The binder, a nanobody, covers a face of a dynein light chain from Opisthorchiidae where β-strands rich in aromatic residues lie beside a helix. In the starting model, CDR2 and the framework just after it run along one target strand, while CDR3 follows another and reaches the helix.

The target sequence is: MEGQDSKKAQVIKAEMDTELQDEAIHTAAEACDRYDELSEIIEFVKKEFDKKHGQCWHCFAGTSFCSYFTCEENCFINFSYDGREFLLFKTPTGSN

The starting binder sequence is: EVQLVESGGGLVQPGGSLRLSCAASGRDLIGILLAWYRQAPGKGRELVAGIYLDRVTIYADSVKGRFTISRDNAKNTLYLQMNSLRPEDTAVYYCVAEDLSGGGSADLEDSGPDYWGQGTLVTVSS

The two are predicted to dock like this:
């Protein structure tokens, strides 16, 4: 069984503990290995984070965008992987 | 069902400014991603800017620093302030909404947002 190739990931911006950042990236990498369609990839990432870290997480993805986030909690990461940009964030309790 | 009505488009000179408005009705907008997409002549639709829960804003790299998205929750109104306009910003601008209230995710490139307005034309020309 041949070893895995790693695709490069880059953290663009984060308000998140380093361990959780690594988990976000690994979850996105796993999703990309399983699915071709971006809609399925981001749904996988969101659902895995909901399961492991409580609700409610959202995963937005695309290319050639930037994001700004006003965060009171440590719950946001913007990273690139496999030619895509991901934004994964948690909705705070009591937000709009 | 969400209904979206855009306004504020028009003809403006390069370097000028316009403010687009989008009145949303039909339901409350909690959990709704609100965004502006545009379609230039002969091109596909592209994301311009998006806002989710007054806390997350997203901009296409091409408009970063020039455009500002905002919303007024009391009026259920989405705004796009467009400054330093360029001829390449000429397009029909659409207000769009995607229901993420079930904790959904969004493909910002080419997903089919759930609701689209009819569009407002912005022309940037001398």
């Amino acid at each position: 069984m041949e070893g895995q190739d790693s695709k490069k990931a880059q953290v663009i911006k984060a308000e998140m503990d380093t361990e959780l950042q690594d988990e976000a990236i690994h979850t996105a990498a796993e999703a990309c290995d399983r699915y071709d369609e971006l809609s399925e990839i981001i749904e996988f990432v969101k659902k895995e984070f909901d399961k492991k870290h409580g609700q409610c997480w959202h995963c937005f993805a695309g290319t050639s965008f930037c994001s700004y986030f006003t965060c009171e909690e440590n719950c946001f990461i913007n990273f690139s992987y496999d030619g895509r940009e991901f934004l994964l964030f948690k909705t705070p309790t009591g937000s709009n | 069902e969400v209904q979206l009505v855009e306004s504020g488009g028009g003809l403006v000179q390069p370097g000028g400014s316009l403010r687009l408005s989008c009145a949303a009705s039909g339901r409350d907008l909690i959990g709704i991603l609100l965004a502006w997409y545009r379609q230039a002549p002969g091109k596909g639709r592209e994301l311009v800017a998006g806002i989710y829960l007054d806390r997350v804003t997203i901009y296409a790299d091409s408009v970063k620093g020039r455009f500002t998205i905002s919303r007024d929750n009391a009026k259920n109104t989405l705004y796009l302030q467009m400054n330093s306009l360029r001829p390449e910003d000429t397009a029909v601008y659409y207000c769009v909404a995607e229901d993420l209230s079930g904790g959904g995710s969004a493909d910002l490139e080419d997903s089919g947002p759930d609701y689209w307005g009819q569009g407002t034309l912005v022309t940037v020309s001398s």

All structures here, and the effect of every edit, are computational predictions rather than measurements. Residues are numbered sequentially along each chain, not by an antibody scheme. Each variant is built on and compared with the reference, meaning the best design so far, which at first is the starting binder.

What verdict describes the predicted binding consequence of G103T? None. In CDR3, the backbone of Gly103 hydrogen-bonds to Lys46 on the target's helix. Threonine only grazes that lysine, and binder Ser105 stops resting against target Cys59. These contacts appear dispensable here, and the reference stays as it is.

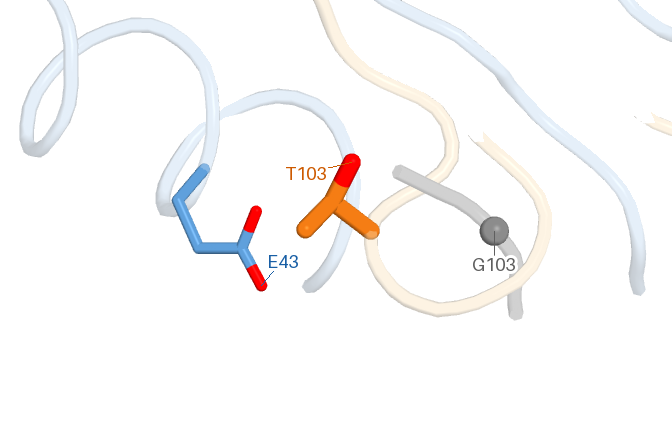
G103T near target Glu43, with the old binder laid onto the new pose, the old side chain gray, the new one orange and the target blue. Each close-up shows one of several predicted models, with close polar atoms joined by dashes; a bond that most other predictions lack is treated as absent in the text.

Does V56S reduce how well the binder is predicted to hold onto the target? Yes, the modelled hold is greatly reduced. Val56 in CDR2 sits against target Phe69 and Phe89, whereas the serine variant cannot be placed reliably on the target. A small hydroxyl side chain is probably a poor substitute for a branched hydrocarbon beside two aromatic rings. Valine stays.

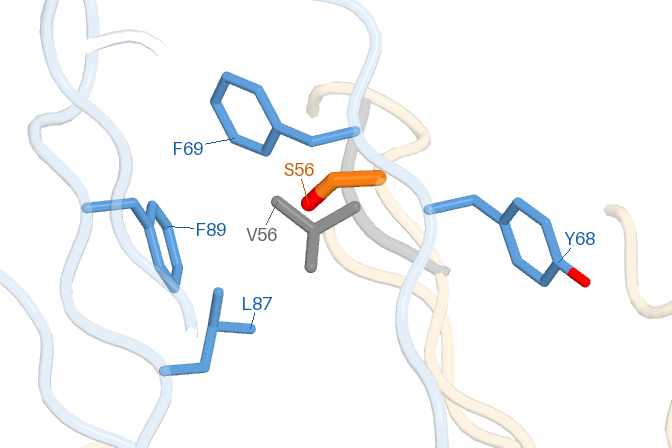
V56S laid onto the reference pose, with target Tyr68, Phe69, Leu87 and Phe89.

How does computed binding shift, if at all, with I30N? It doesn't shift appreciably. Neither isoleucine nor asparagine at this CDR1 position keeps a consistent contact with the target, which may be why trading a nonpolar side chain for a polar one matters so little. The edit is not kept.

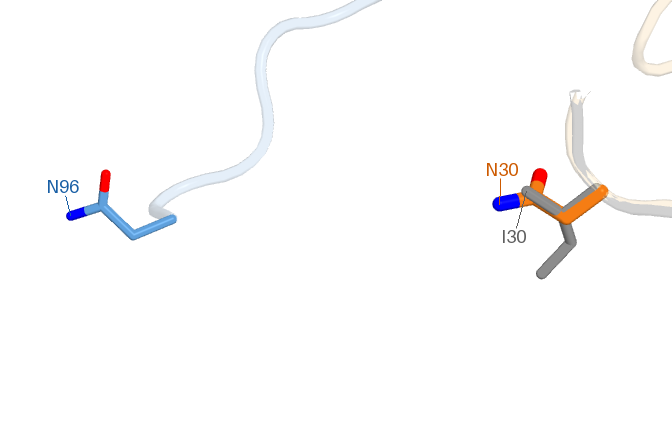
I30N, shown with target Asn96.

Is the D54E variant predicted to be a stronger binder than the reference, or a weaker one? Neither; it is expected to bind equivalently. Asp54 in CDR2 has no lasting target contact, and the longer glutamate, with the same charge, just reaches target Thr70. Binder Leu33 leaves target Phe60, and the side chain of binder Arg55 loses its hydrogen bond to the Thr70 backbone, at no evident net cost. Aspartate stays.

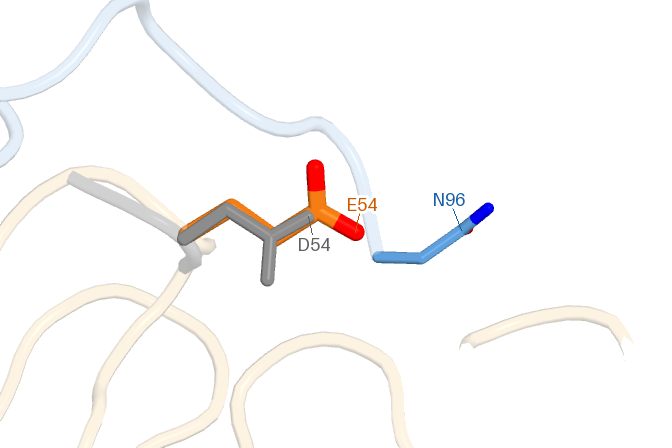
D54E, shown with target Asn96.

After R55G, is the binder expected to attach better than before? No, it attaches far less well in the prediction. Arg55 in CDR2 bonds to the backbone of target Thr70 through both its own backbone and its side chain. With glycine, no dependable pose emerges. Glycine could in principle make the same backbone bond, so its flexibility may be unsettling the loop. The edit is dropped.

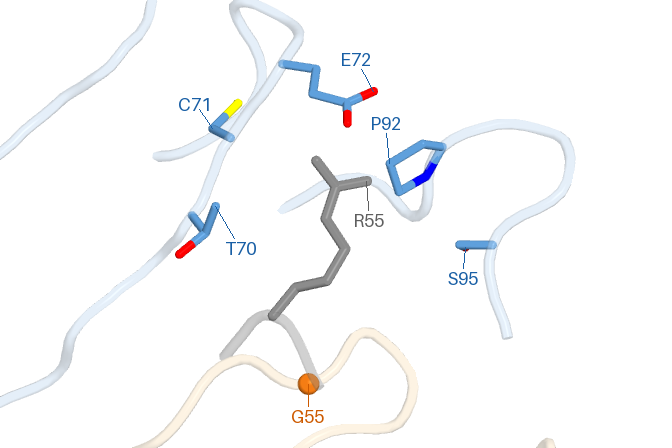
R55G laid onto the reference pose, with target Thr70, Cys71 and Glu72.

What is the modelled effect of I30V on binding? None. Valine, like the slightly larger isoleucine, finds no steady partner from this CDR1 site. The side-chain bond from binder Arg55 to target Thr70 again disappears without apparent penalty, suggesting that it contributes little. The reference is unchanged.

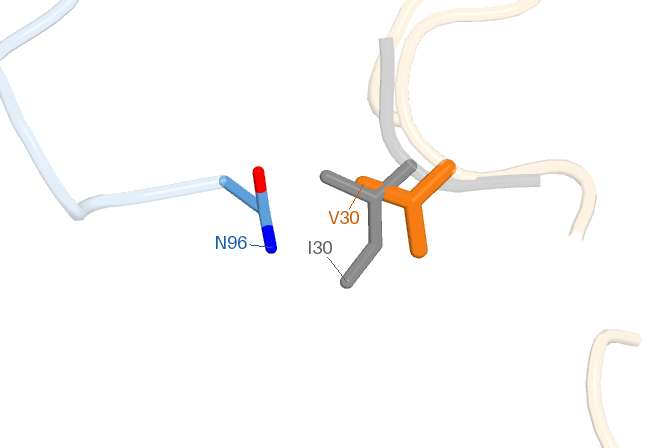
I30V, shown with target Asn96.

Does G31D+R55D+I58V loosen the binder's predicted hold? Yes, severely. In the reference, Gly31 in CDR1 has no regular contact, while in CDR2 Arg55 bonds to target Thr70 and Ile58 lies against target Phe60 and Phe65. The variant has no trustworthy pose to compare. Added negative charge or a smaller hydrophobic side chain could be responsible, but no single edit can be blamed, and none is kept.

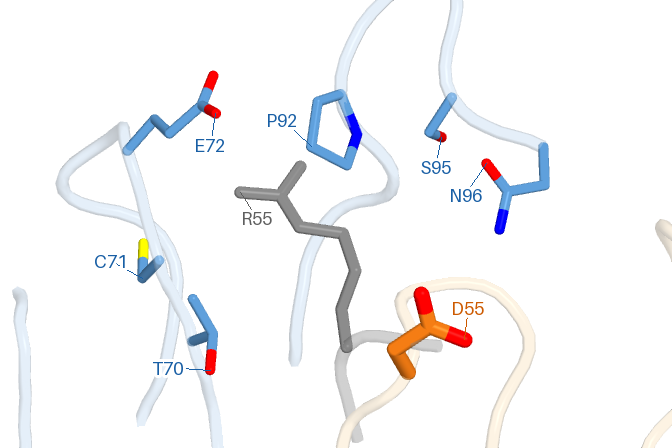
R55D laid onto the reference pose, with target Thr70, Glu72 and Pro92.

Which way, if any, does L108F move predicted binding? It stays about level. Leu108 in CDR3 nestles against target Phe60, Ala61 and Phe65 and pairs backbones with Ala61, and phenylalanine preserves all of this. Binder Asp107 gains contacts with target Ser39, and binder Glu109 with target Arg84, without a net benefit. The patch seems to accept either large hydrophobic residue, and leucine stays.

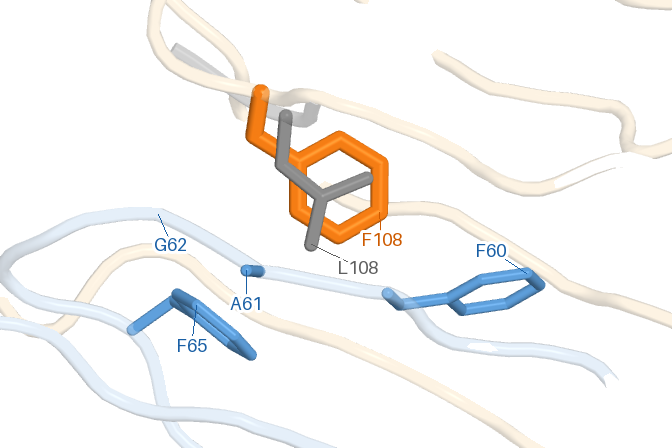
L108F with target Phe60, Ala61, Gly62 and Phe65.

Which better describes Y52Q+L53H+E109N in the model, a stronger binder or a weaker one? A much weaker one, as predicted against the reference. In CDR2, Tyr52 lies against target His58, Phe60 and Phe89, and Leu53 against target Thr91. In CDR3, Glu109 touches target Gly62 and hydrogen-bonds to Thr63. The variant's placement is too uncertain to give new contacts. Losing the aromatic ring is a plausible cause, though the edits are not separated, and all are dropped.

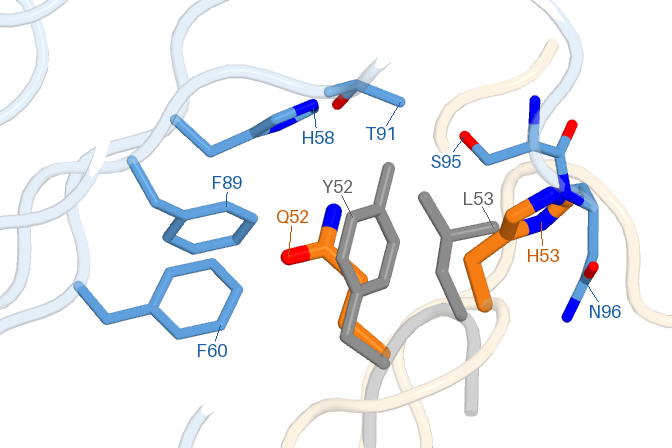
Y52Q+L53H laid onto the reference pose, with target His58, Phe60, Phe89 and Thr91.

Is the binder predicted to attach better after R55T+S105T+D107N? Yes, its computed attachment is far better. Thr55 in CDR2 retains the backbone pairing with target Thr70, and a further bond from its backbone replaces the one from arginine's side chain. In CDR3, Thr105 rests on target Ile42 and Lys46, where serine touched Ile42 and bonded to Cys59. Asn107 keeps aspartate's contact with target Leu38 and adds a hydrogen bond to Ser39.

Elsewhere, the backbones of binder Asp54 and Gly104 gain bonds to target Thr70 and Cys59 respectively, and binder Ile58 exchanges target Phe60 for Ser67. Binder Leu33 and Gly103 lose their contacts. A closer fit to helix and strands may explain the gain, but the credit belongs to the edits as a group. This variant becomes the reference.

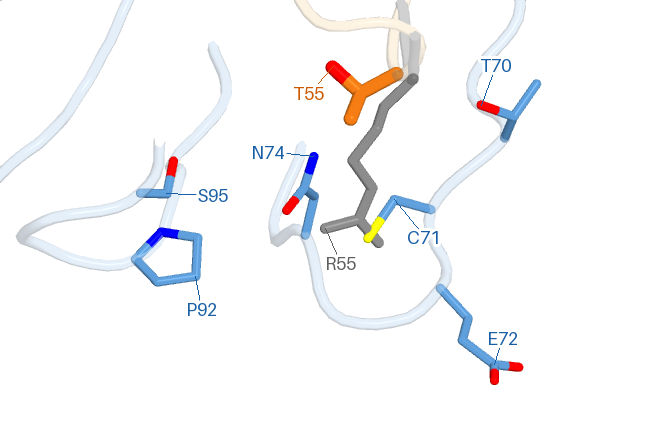
R55T with target Thr70, Cys71, Glu72 and Asn74.

What verdict sums up the predicted effect of Y52F on binding? None. Phenylalanine keeps this CDR2 ring against target His58, Phe60 and Phe89, but lacks the hydrogen bond that Tyr52 now makes to His58. Binder Val56 also slips away from target Phe89. The ring seems to matter more than its hydroxyl, and tyrosine stays.

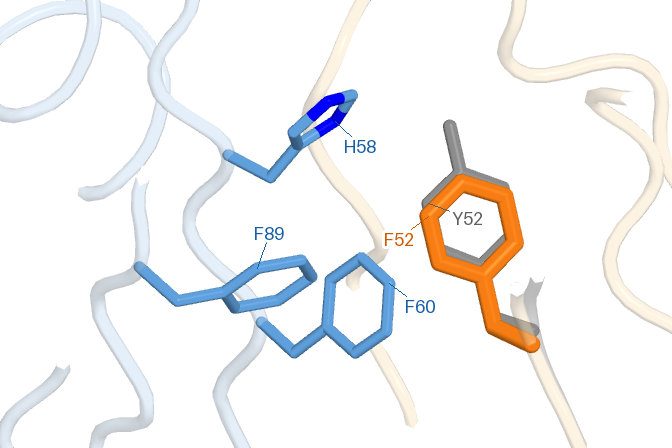
Y52F with target His58, Phe60 and Phe89.

Does T105D reduce the modelled hold on the target? Yes, the predicted hold is reduced. Thr105 in CDR3 leans on target Ile42 and Lys46. Aspartate keeps Ile42 but trades Lys46 for Cys59, forming no salt bridge with the lysine. A charge beside nonpolar Ile42 may cost more than is recovered by a new bond from binder Gly104 to target His58. Threonine stays.

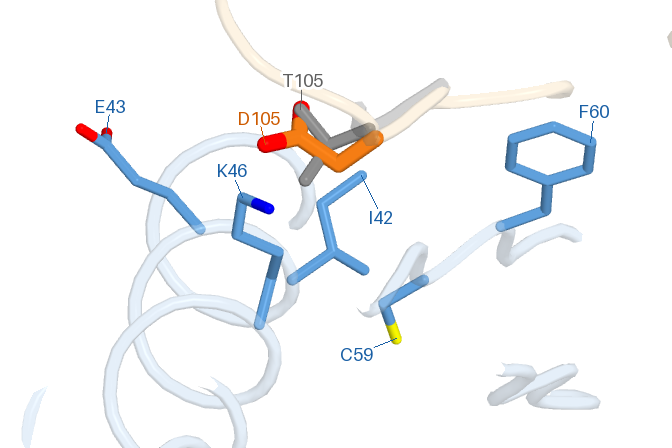
T105D with target Ile42, Glu43, Lys46 and Cys59.

How does expected binding shift, if at all, with G104P? It shifts downward. Gly104 in CDR3 pairs backbones with target Cys59, and proline retains that bond while adding contact with target Lys46 and His58. The contacts alone do not explain the decline, though proline's rigid ring may strain a turn that glycine makes easily. The edit is dropped.

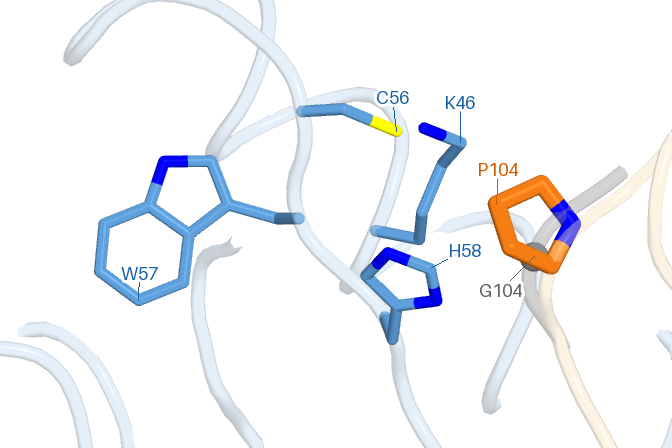
G104P with target Lys46, Cys56, Trp57 and His58.

Does A106S give a stronger or a weaker predicted binder? A weaker one. Ala106 in CDR3 makes backbone bonds to target Cys59 and Ala61 and touches Phe60, as does serine. The only loss is a bond from binder Thr55 to target Thr70, in another loop. Perhaps a hydroxyl is costly to bury beside the aromatic ring. Alanine stays.

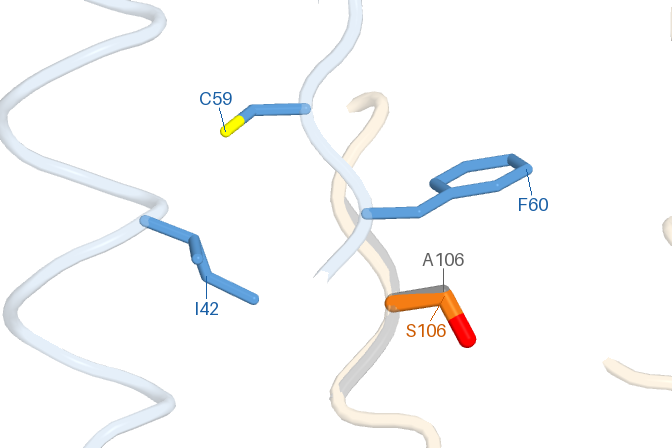
A106S with target Ile42, Cys59 and Phe60.

After E109I, does the modelled binder attach better than before? No, it is predicted to attach less well. In the reference, Glu109 in CDR3 touches target Leu38 and Gly62 and forms a salt bridge with Arg84. Isoleucine keeps the first two contacts but cannot pair with the arginine, a likely reason for the decline. A bond from binder Thr55 to target Thr70 also goes. Glutamate stays.

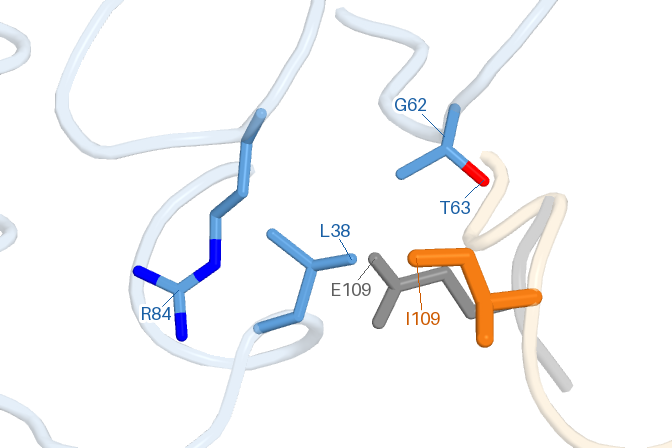
E109I with target Leu38, Gly62, Thr63 and Arg84.

What is the computed binding consequence of D110E? Improvement. Asp110 in CDR3 only brushes target Ser39, and the longer glutamate has no persistent contact at all. Binder Glu109 also comes away from target Gly62. Nothing in these contacts accounts for the gain, but the edit is carried into the reference.

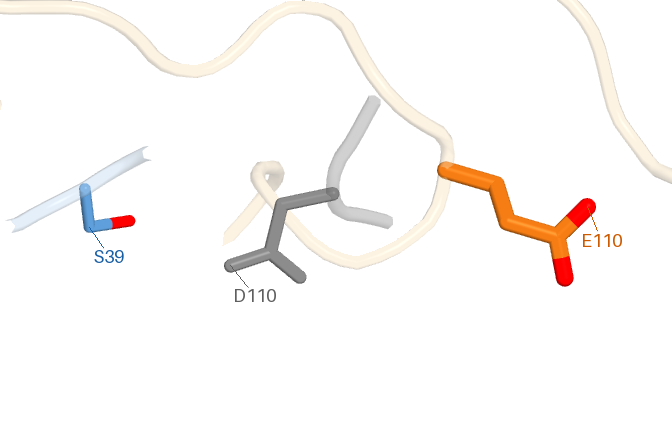
D110E, shown with target Ser39.

Does G103K weaken the binder's expected hold? No, the predicted hold becomes firmer. Gly103 in CDR3 has no steady partner in the current reference, and lysine makes only glancing contact with target Lys46, which carries the same charge. That does not explain the result, particularly as threonine grazed the same residue in the starting binder without benefit. This variant becomes the reference.

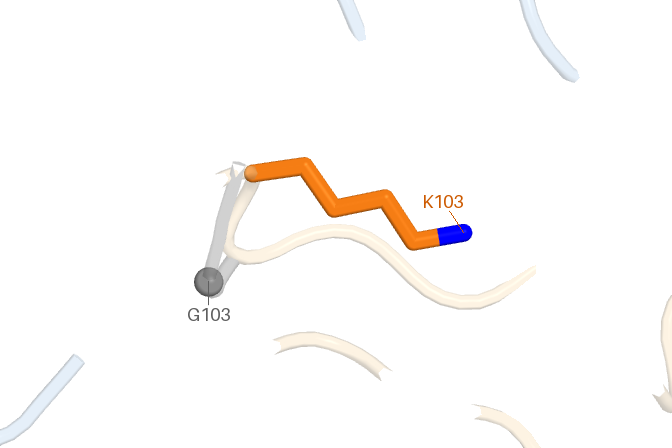
G103K, with no target residue close enough to be drawn.

Built on this reference, is D54E a stronger or a weaker predicted binder? Neither; it is modelled to bind equivalently. Aspartate and glutamate both bond to target Thr70 through the CDR2 backbone, so side-chain length probably matters little, in agreement with the earlier test of this edit. Aspartate stays.

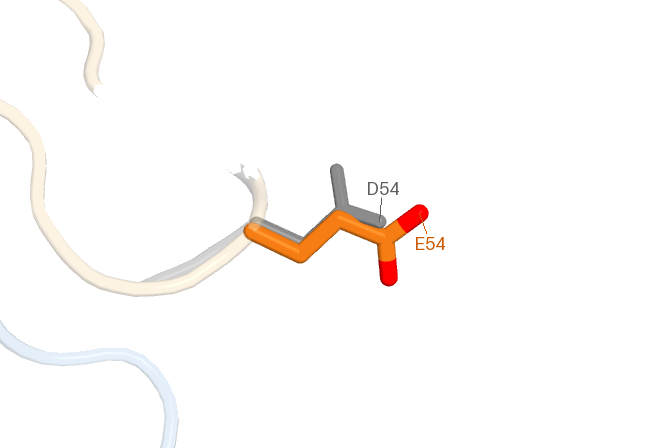
D54E, with no target residue near enough to appear.

The best design overall carries R55T+G103K+S105T+D107N+D110E. It is predicted to bind far better than the starting binder, with a confidently modelled interface.

Its sequence is: EVQLVESGGGLVQPGGSLRLSCAASGRDLIGILLAWYRQAPGKGRELVAGIYLDTVTIYADSVKGRFTISRDNAKNTLYLQMNSLRPEDTAVYYCVAEDLSGKGTANLEESGPDYWGQGTLVTVSS

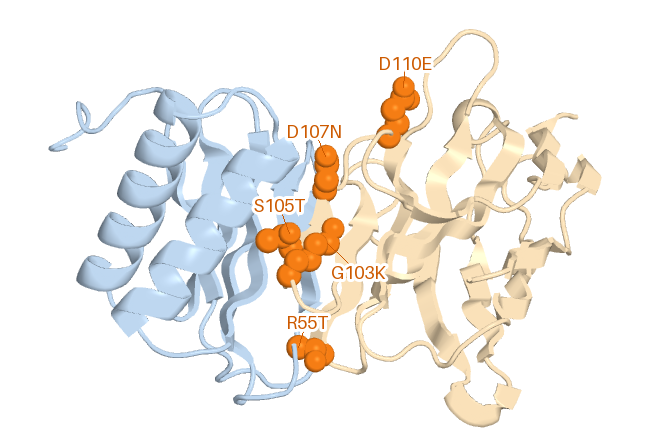
The whole final complex, with the target pale blue, the binder pale orange and the side chains that differ from the start as orange spheres.

Against this target, the predictions favor a binder that pairs its backbone with two strands. Binder Thr55, Thr57, Tyr59 and Asp61 bond to target Thr70, Tyr68, Cys66 and Ser64, along one strand and its flanking loops. Binder Gly104, Ala106 and Leu108 bond to target Cys59 and Ala61 on the other. Over the target's aromatic residues, they favor nonpolar binder side chains: an aromatic ring at 52, valine at 56, a small alanine at 106, and leucine or phenylalanine at 108.

At the helix, the favored binder has neutral Thr105 and Asn107, whose benefit is seen jointly with Thr55, and it keeps an acidic Glu109 facing target Arg84. Binder Lys103 and Glu110 help for reasons the contacts leave open, while positions 30 and 54 tolerate the substitutions tried. The predictions argue against glycine at binder position 55, serine at 56 or 106, proline at 104, aspartate at 105 and isoleucine at 109.